# Side-chain changes in a nanobody modelled against a PqqD family protein

The target is a PqqD family protein from Eubacteriales, and the sequence used may represent a single domain. The site spans a helical surface and the adjoining strands. No binding was measured: every structure and outcome here is a computational prediction.

Target sequence: MKYKIKEGFVVRTVAAQTVAVPVGKRTTELHGVITLNESGCILWKALEKGMDIEQLTALLVEQYEVEPDQAKKDVENFLESLREQKVLL

Starting binder, a 125-residue nanobody: DVQLVESGGGLVQPGGSLRLSCAASGRTVSSNIMGWFRQAPGKEREFVVAIDEDGNSFDAVSLEGRFTISRDNAKNTVYLQINSLRPEDTAVYYCASLQPGSGPKFGMTVWRYYWGQGTLVTVSS

Numbering is sequential along each chain and follows no antibody scheme. The starting binder engages mainly through CDR3, which lies against the target's helices around Phe78 and pairs its backbone with the target's stretch from His31 to Asn37. Every change is made in the binder, and each trial is compared with the parent, the best design up to that point.

## CDR3 and the surrounding loops

Trial 1 puts asparagine in place of Val110, which rests against the target's Gln85. With this change, the binder is predicted to bind much more loosely. The model cannot place the variant reliably, so its contacts are unknown. A polar amide may be a poor substitute for a branched, nonpolar side chain that favors an extended backbone. The parent is retained.

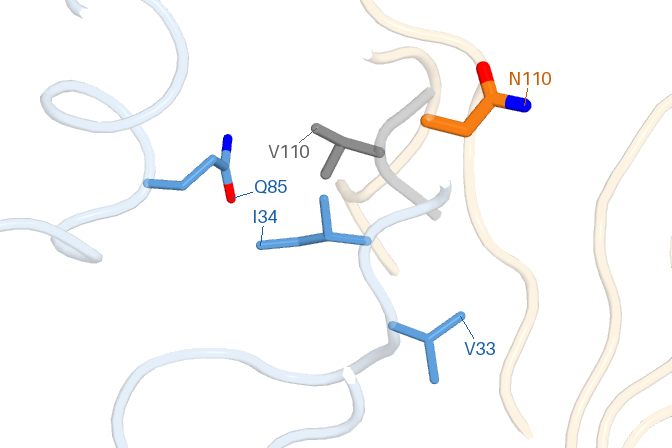
Asparagine (orange) in place of Val110 (gray), with the target's Val33, Ile34 and Gln85 in blue. Only one of the repeated predictions is pictured each time, with dashes for its possible hydrogen bonds; a bond that most other predictions lack is treated as absent in the text.

Trial 2 puts proline in place of Ser102, a CDR3 residue with no consistent target contact. As a result, predicted affinity is essentially neither gained nor lost. Proline also stays clear of the target, and the loop apparently tolerates its rigid ring. The change is not kept.

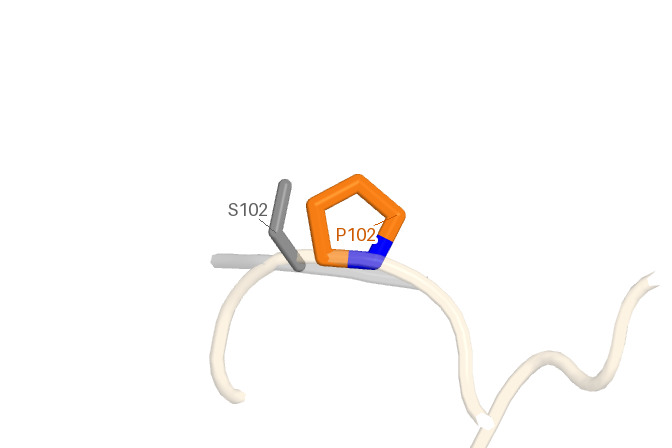
Proline in place of Ser102, with no target residue near enough to draw.

Trial 3 puts lysine in place of Phe106, asparagine in place of Thr109 and histidine in place of Arg112. Phe106 fills a pocket formed by the target's Ser39, Leu43, Leu60, Asp74, Asn77 and Phe78, and its backbone hydrogen-bonds to Asn77. Thr109 pairs backbones with the target's Thr35, and Arg112 hydrogen-bonds to its Gln85. Of variant and parent, the variant is predicted to bind far more weakly. No dependable placement emerges, and the parent stands. Burying a charge among leucines is a plausible cost, though the changes cannot be separated.

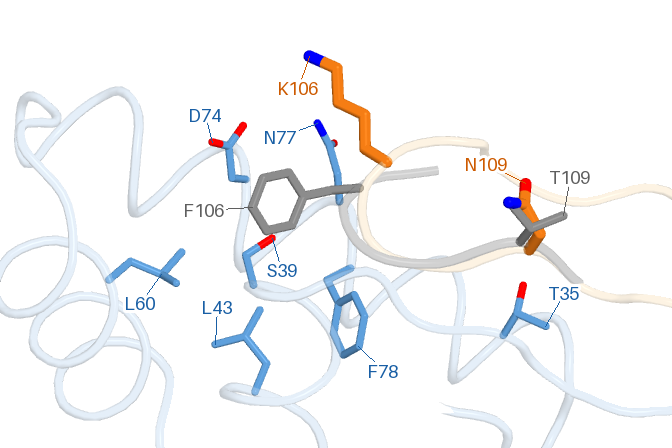
Lysine in place of Phe106 and asparagine in place of Thr109, near the target's Thr35, Leu43, Leu60 and Phe78.

Trial 4 puts glutamine in place of Met108, leucine in place of Val110 and tryptophan in place of Tyr113. Met108 nestles among the target's Ile34, Phe78, Ser81 and Leu82, and Val110 meets its Gln85. Tyr113 lies along the target's His31, Gly32 and Val33, pairing backbones with His31. Judged against the parent, the variant's modelled hold is much looser. Its position on the target is uncertain, and it is dropped. Glutamine's amide may suit the greasy patch poorly, but either other change could contribute.

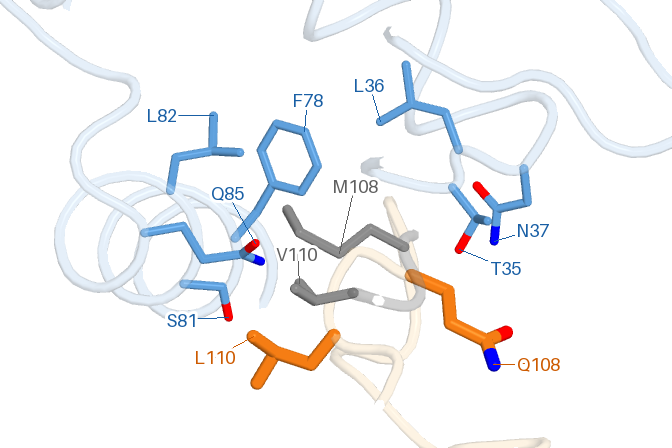
Glutamine in place of Met108 and leucine in place of Val110, near the target's Phe78, Ser81, Leu82 and Gln85.

Trial 5 puts threonine in place of Phe106, the occupant of the helical pocket. This binder is predicted to bind the target more loosely. The model settles on no clear arrangement, and the parent remains. Threonine is probably too short and polar to replace a ring that reaches the target's Leu43 and Leu60.

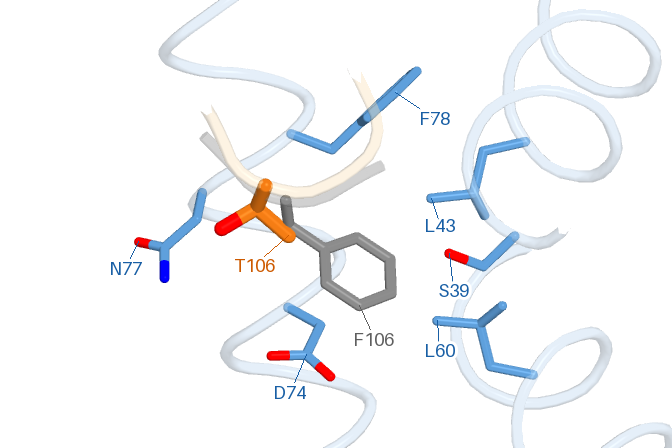
Threonine in place of Phe106, with the target's Ser39, Leu43, Leu60, Asp74, Asn77 and Phe78.

Trial 6 puts isoleucine in place of Val29, proline in place of Phe106 and aspartate in place of Tyr113. Val29, in CDR1, has no steady contact, while Phe106 fills the pocket and Tyr113 follows the target's His31 to Val33. As a result of these changes, much predicted affinity is lost. The complex is poorly defined, and the set is discarded. Proline would leave the pocket largely empty and constrain the loop, which may be explanation enough; the other changes cannot be judged individually.

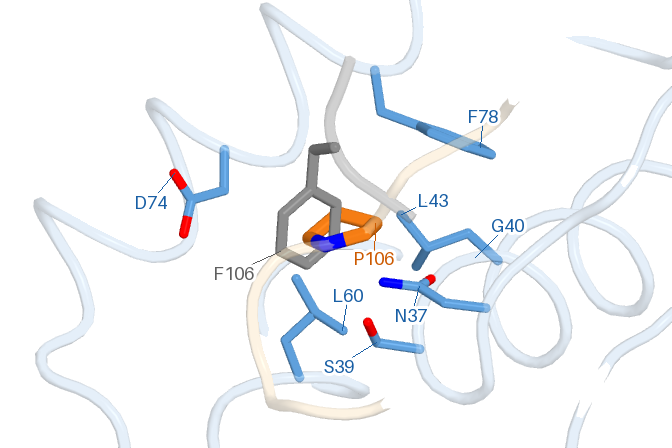
Proline in place of Phe106, near the target's Asn37, Ser39, Leu43, Leu60 and Phe78.

Trial 7 puts serine in place of both Asn32 and Asp52, and leucine in place of Pro104. The first two, in CDR1 and CDR2, make no regular contact, while the backbone of Pro104 hydrogen-bonds to the target's Asn77. Variant and parent are predicted to bind about equally. Ser52 grazes the target's Gln17, Leu104 only brushes its Asn77, and Ser32 stays away. These positions seem peripheral in this arrangement, and the parent is unchanged.

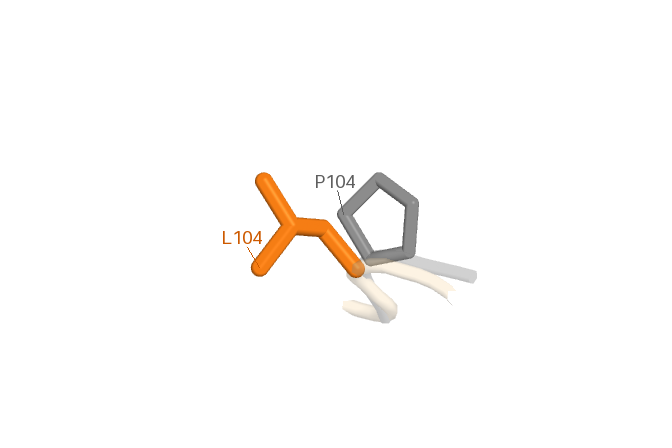
Leucine in place of Pro104, with no target residue close enough to show.

Trial 8 puts serine in place of Gly107, which shares a backbone hydrogen bond with the target's Asn37. Against the parent, the variant's predicted hold is looser. It cannot be positioned with confidence and is set aside. There may be little room for a side chain here, or the loop may need a backbone shape that glycine adopts most easily.

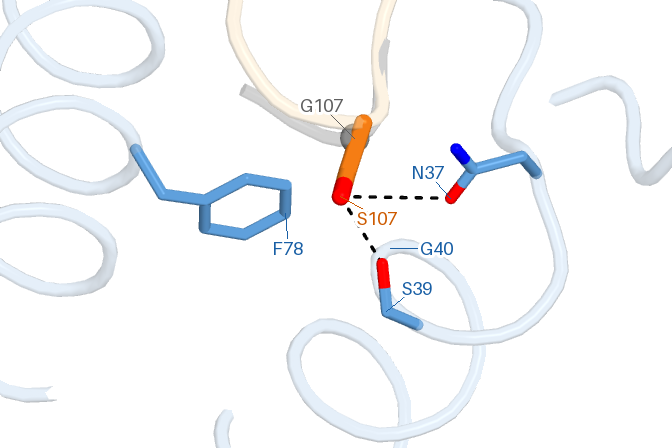
Serine in place of Gly107, with the target's Asn37, Ser39, Gly40 and Phe78.

Trial 9 puts histidine in place of Gly107 and phenylalanine in place of both Met108 and Tyr113. The old residues respectively meet the target's Asn37, its Ile34 and Phe78 patch, and its His31 to Val33 stretch. With these changes, the binder is expected to bind much more loosely. No trustworthy structure results, and the parent is kept. Adjacent rings at 107 and 108 may crowd the helical surface, although no change is isolated.

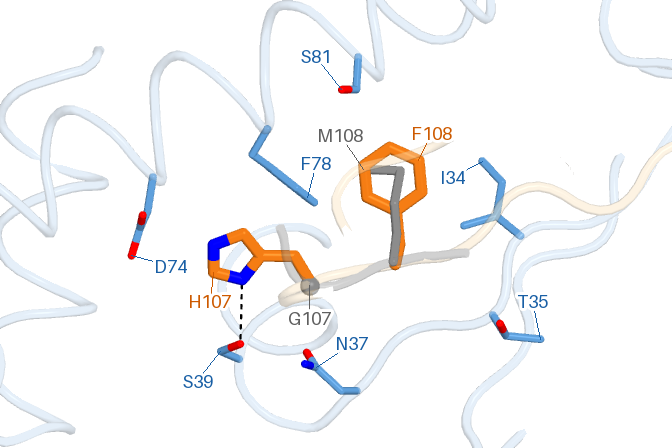
Histidine in place of Gly107 and phenylalanine in place of Met108, near the target's Ile34, Asn37, Ser39 and Phe78.

Trial 10 puts leucine in place of Phe106, whose ring contacts the target's Leu43, Leu60 and Phe78. As a result, a large share of predicted affinity is lost. The placement is again unreliable, and the parent stays. Hydrophobicity alone appears insufficient, suggesting that the pocket favors the ring's size and flat shape. Why leucine costs more than threonine is unexplained.

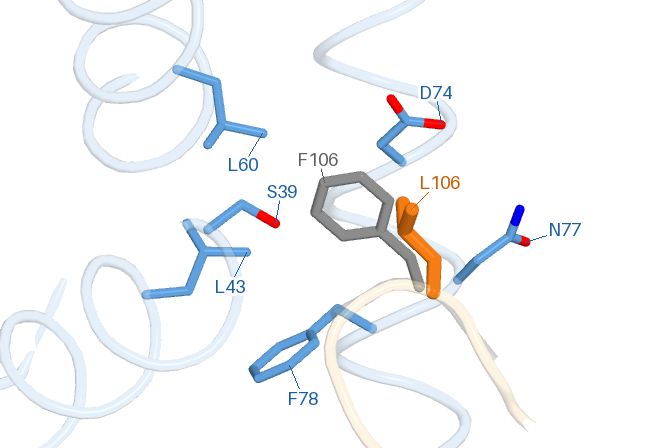
Leucine in place of Phe106, with the target's Leu43, Leu60, Asp74, Asn77 and Phe78.

## The strand face and the margins of the site

Trial 11 puts proline in place of Glu53, phenylalanine in place of Pro104 and isoleucine in place of Val110. Glu53, in CDR2, has no stable contact; Pro104 and Val110 meet the target's Asn77 and Gln85. Compared with the parent, the variant is predicted to bind tighter, and it becomes the new parent.

Pro53 now touches the target's Val14, Phe104 leans on its Asn77, and Ile110 stays against its Gln85. The binder also shifts, bringing its Phe37, Phe47 and Asp52 against the target's His31, Thr27 and Val14, respectively, while its Tyr113 leaves Val33. The broader contact may explain the gain, which belongs to the three changes together.

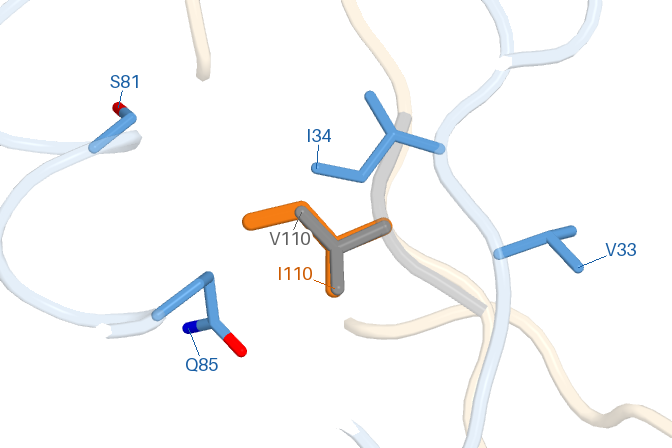
Isoleucine in place of Val110, with the target's Val33, Ile34, Ser81 and Gln85.

Trial 12 puts tyrosine in place of Leu98, a CDR3 residue that now covers the target's Gly32 and Val33. Judged against the parent, the variant's computed hold is looser. Tyrosine covers the same residues, but the binder's Phe37, Phe47 and Asp52 lose their recently acquired partners. Instead, its Phe47, Asn56 and Phe58 reach the target's Val21, Val14 and Val19. The larger ring seems to reseat the binder, though the contacts do not show why this is unfavorable. The change is not adopted.

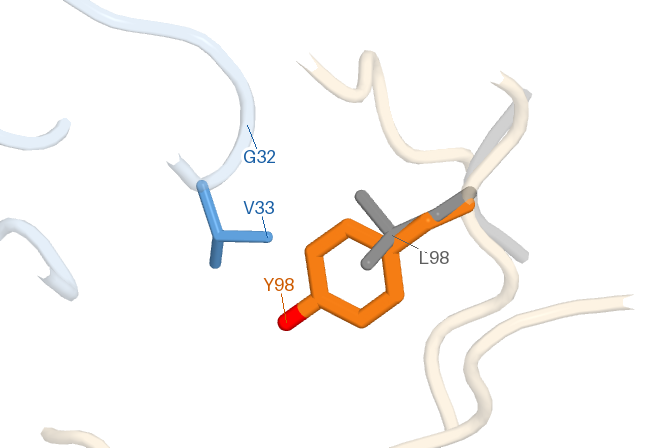
Tyrosine in place of Leu98, with the target's Gly32 and Val33.

Trial 13 puts proline in place of Thr28, tyrosine in place of Leu98 and aspartate in place of Tyr113. Thr28, in CDR1, makes no steady contact, Leu98 covers the target's Gly32 and Val33, and Tyr113 lies along its His31 and Gly32. This binder is predicted to bind more tightly, and all three changes are carried forward.

Asp113 keeps the backbone pairing with the target's His31 and adds a hydrogen bond to the backbone of its Gly32. Tyr98 takes over leucine's contacts, and Pro28 remains off the target. The binder's Phe37 and Phe47 move onto the target's Val21, while Asn56 replaces Asp52 against its Val14. Since Tyr98 alone is unfavorable, its effect appears to depend on context. A smaller, hydrogen-bonding residue at 113 may accommodate it, although Pro28 could also matter.

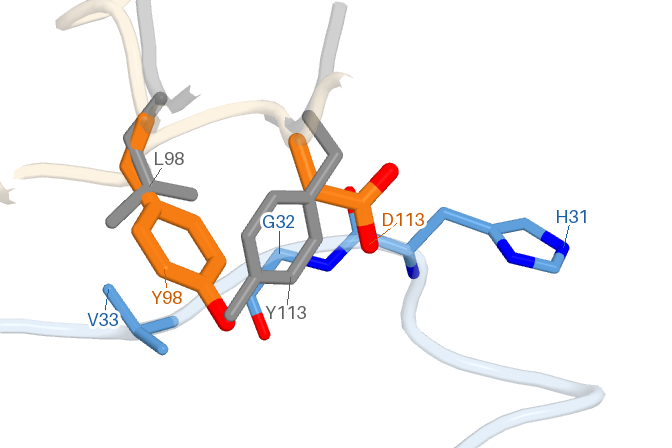
Aspartate in place of Tyr113 and tyrosine in place of Leu98, with the target's His31, Gly32 and Val33.

Trial 14 puts isoleucine in place of Val29, which has no consistent target contact. As a result, predicted affinity is gained, and the variant becomes the parent. Isoleucine makes no steady contact either, so the interface offers no explanation. Better packing within the binder is one possibility.

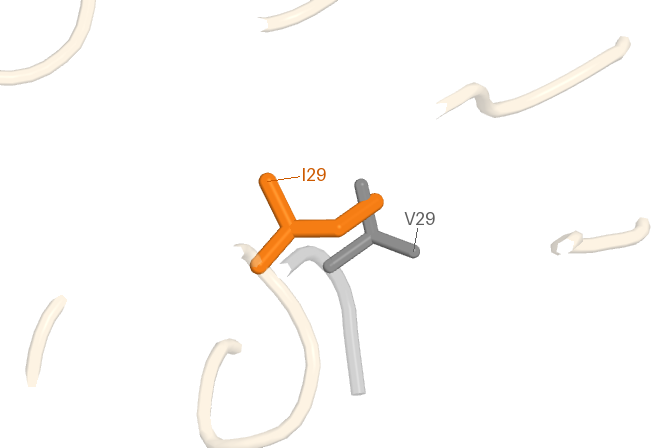
Isoleucine in place of Val29, with no target residue within drawing range.

Trial 15 puts threonine in place of Asp52, which in this parent has no lasting contact. Of the two designs, the variant is predicted to bind tighter, and it takes over as parent. Thr52 just reaches the target's Val14. An uncharged side chain bearing a methyl group may suit this nonpolar neighbor, but so light a contact is thin evidence.

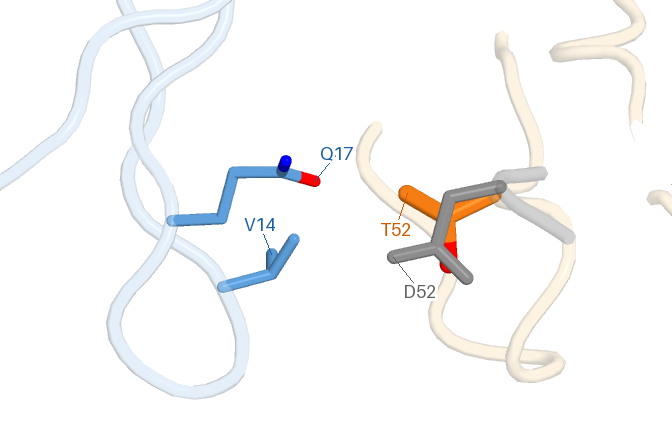
Threonine in place of Asp52, with the target's Val14 and Gln17.

Trial 16 puts asparagine in place of Lys105, methionine in place of Trp111 and tyrosine in place of Asp113. Lys105 forms a salt bridge with the target's Glu84. Trp111 pairs backbones with the target's Val33, covers Val33 and Thr35, and hydrogen-bonds to the latter, while Asp113 bonds to its His31 and Gly32. Against the parent, the variant's predicted hold is far looser.

Asn105 trades the salt bridge for a hydrogen bond to the target's Ser81. Met111 and Tyr113 keep their backbone pairing but lose the hydrogen bonds to Thr35 and Gly32. The binder's Phe47 and Tyr98 also slip off the target's Val10 and Gly32, though its Thr109 gains a bond to Thr35. The combined loss of polar contacts is a likely cause, and the parent is retained.

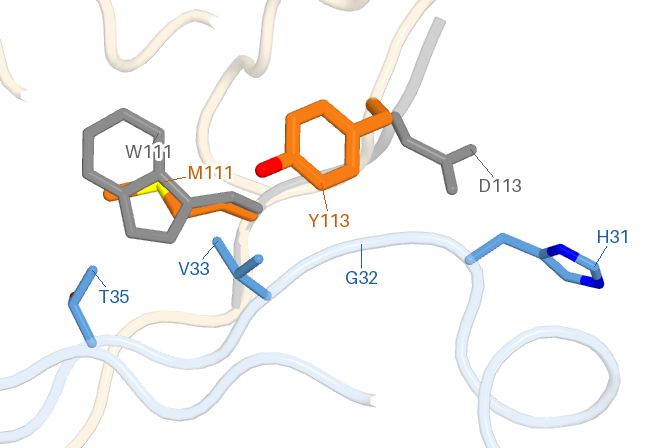
Methionine in place of Trp111 and tyrosine in place of Asp113, with the target's His31, Gly32, Val33 and Thr35.

## The helical pocket and its rim

Trial 17 puts tryptophan in place of Phe104, which now only skims the target's Asn77. This binder is predicted to bind much like the parent. Tryptophan lies more fully against Asn77, but extra contact with a polar rim residue apparently adds little. Phe104 stays.

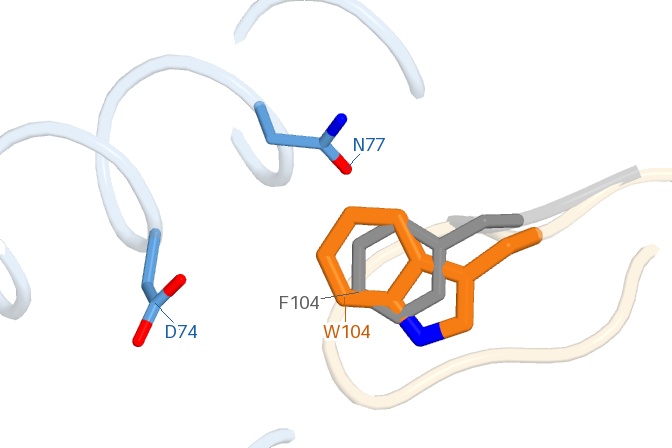
Tryptophan in place of Phe104, with the target's Asp74 and Asn77.

Trial 18 puts histidine in place of Gly107, the backbone partner of the target's Asn37. As a result, predicted affinity is lost. Histidine preserves that pairing, hydrogen-bonds to the target's Ser39 and touches its Gly40 and Phe78. However, the binder's Phe106 loses contact with the target's Ser39, Leu43 and Leu60. In keeping with the serine trial, a side chain here seems to interfere with the seating of its neighbor. Glycine is kept.

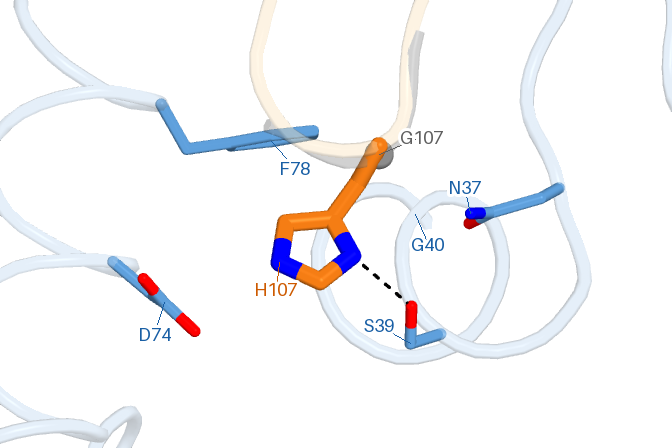
Histidine in place of Gly107, with the target's Asn37, Ser39, Gly40, Asp74 and Phe78.

Trial 19 puts leucine in place of both Phe104 and Phe106, and proline in place of Asp113. Phe104 skims the target's Asn77, Phe106 fills its pocket, and Asp113 bonds to its His31 and Gly32. Relative to the parent, the variant is predicted to bind far more weakly.

Leu104 grazes the target's Ser81. Leu106 still reaches the target's Leu43, Leu60 and Phe78 but leaves Ser39, Asp74 and Asn77, and its backbone bonds to Asn37 instead. Pro113, which has no backbone NH, loses the hydrogen bonds of Asp113. The binder's Lys105 salt bridge and Gly107 pairing also disappear, while its Met108 gains the target's Leu36. The loop seems to be loosened at both ends, and the changes are rejected.

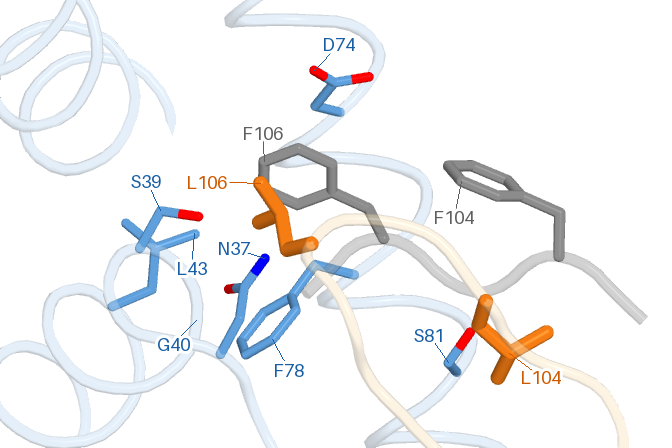
Leucine in place of Phe106 and Phe104, near the target's Asn37, Ser39, Leu43, Phe78 and Ser81.

## The complete interface

The best design overall comes from trial 15. It differs from the start by Pro28, Ile29, Thr52, Pro53, Tyr98, Phe104, Ile110 and Asp113. It is predicted to bind far more tightly than the starting nanobody, and its interface is modelled with confidence.

Final binder sequence: DVQLVESGGGLVQPGGSLRLSCAASGRPISSNIMGWFRQAPGKEREFVVAITPDGNSFDAVSLEGRFTISRDNAKNTVYLQINSLRPEDTAVYYCASYQPGSGFKFGMTIWRDYWGQGTLVTVSS

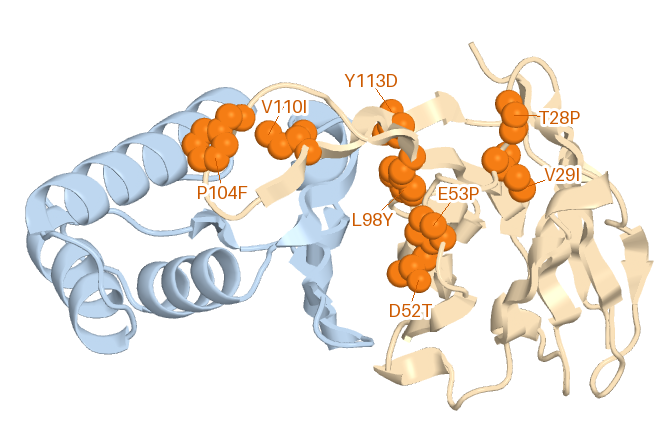
The final complex, with the target in pale blue, the binder in pale orange and the side chains that differ from the start as orange spheres.

On the target's helices, the predictions favor phenylalanine at binder position 106, followed by glycine at 107. These preferences have the most direct support, since every single change at either position lowers predicted affinity. They also favor a branched, nonpolar residue at 110, with valine or isoleucine preferred to asparagine. Met108 in the hydrophobic patch and Lys105 opposite the target's Glu84 appear worth keeping, although neither is changed alone.

Along the target's His31 to Asn37 stretch, the favored design pairs its backbone through positions 107, 109, 111 and 113. Trp111 and Asp113 add hydrogen bonds, and Tyr98 is favored only in combination with Pro28 and Asp113. The binder's Phe37, Phe47 and Phe58 supply aromatic cover for the target's valine-rich strands. Isoleucine at 29 and threonine at 52 are each favored despite little or no contact, while positions 102 and 104 tolerate the alternatives tried.

The predictions argue against smaller or polar residues at 106, added bulk at 107, and sets of changes that strip hydrogen bonds from the strand edge. They give little reason to add contacts at the rim, particularly where doing so unseats the ring in the pocket.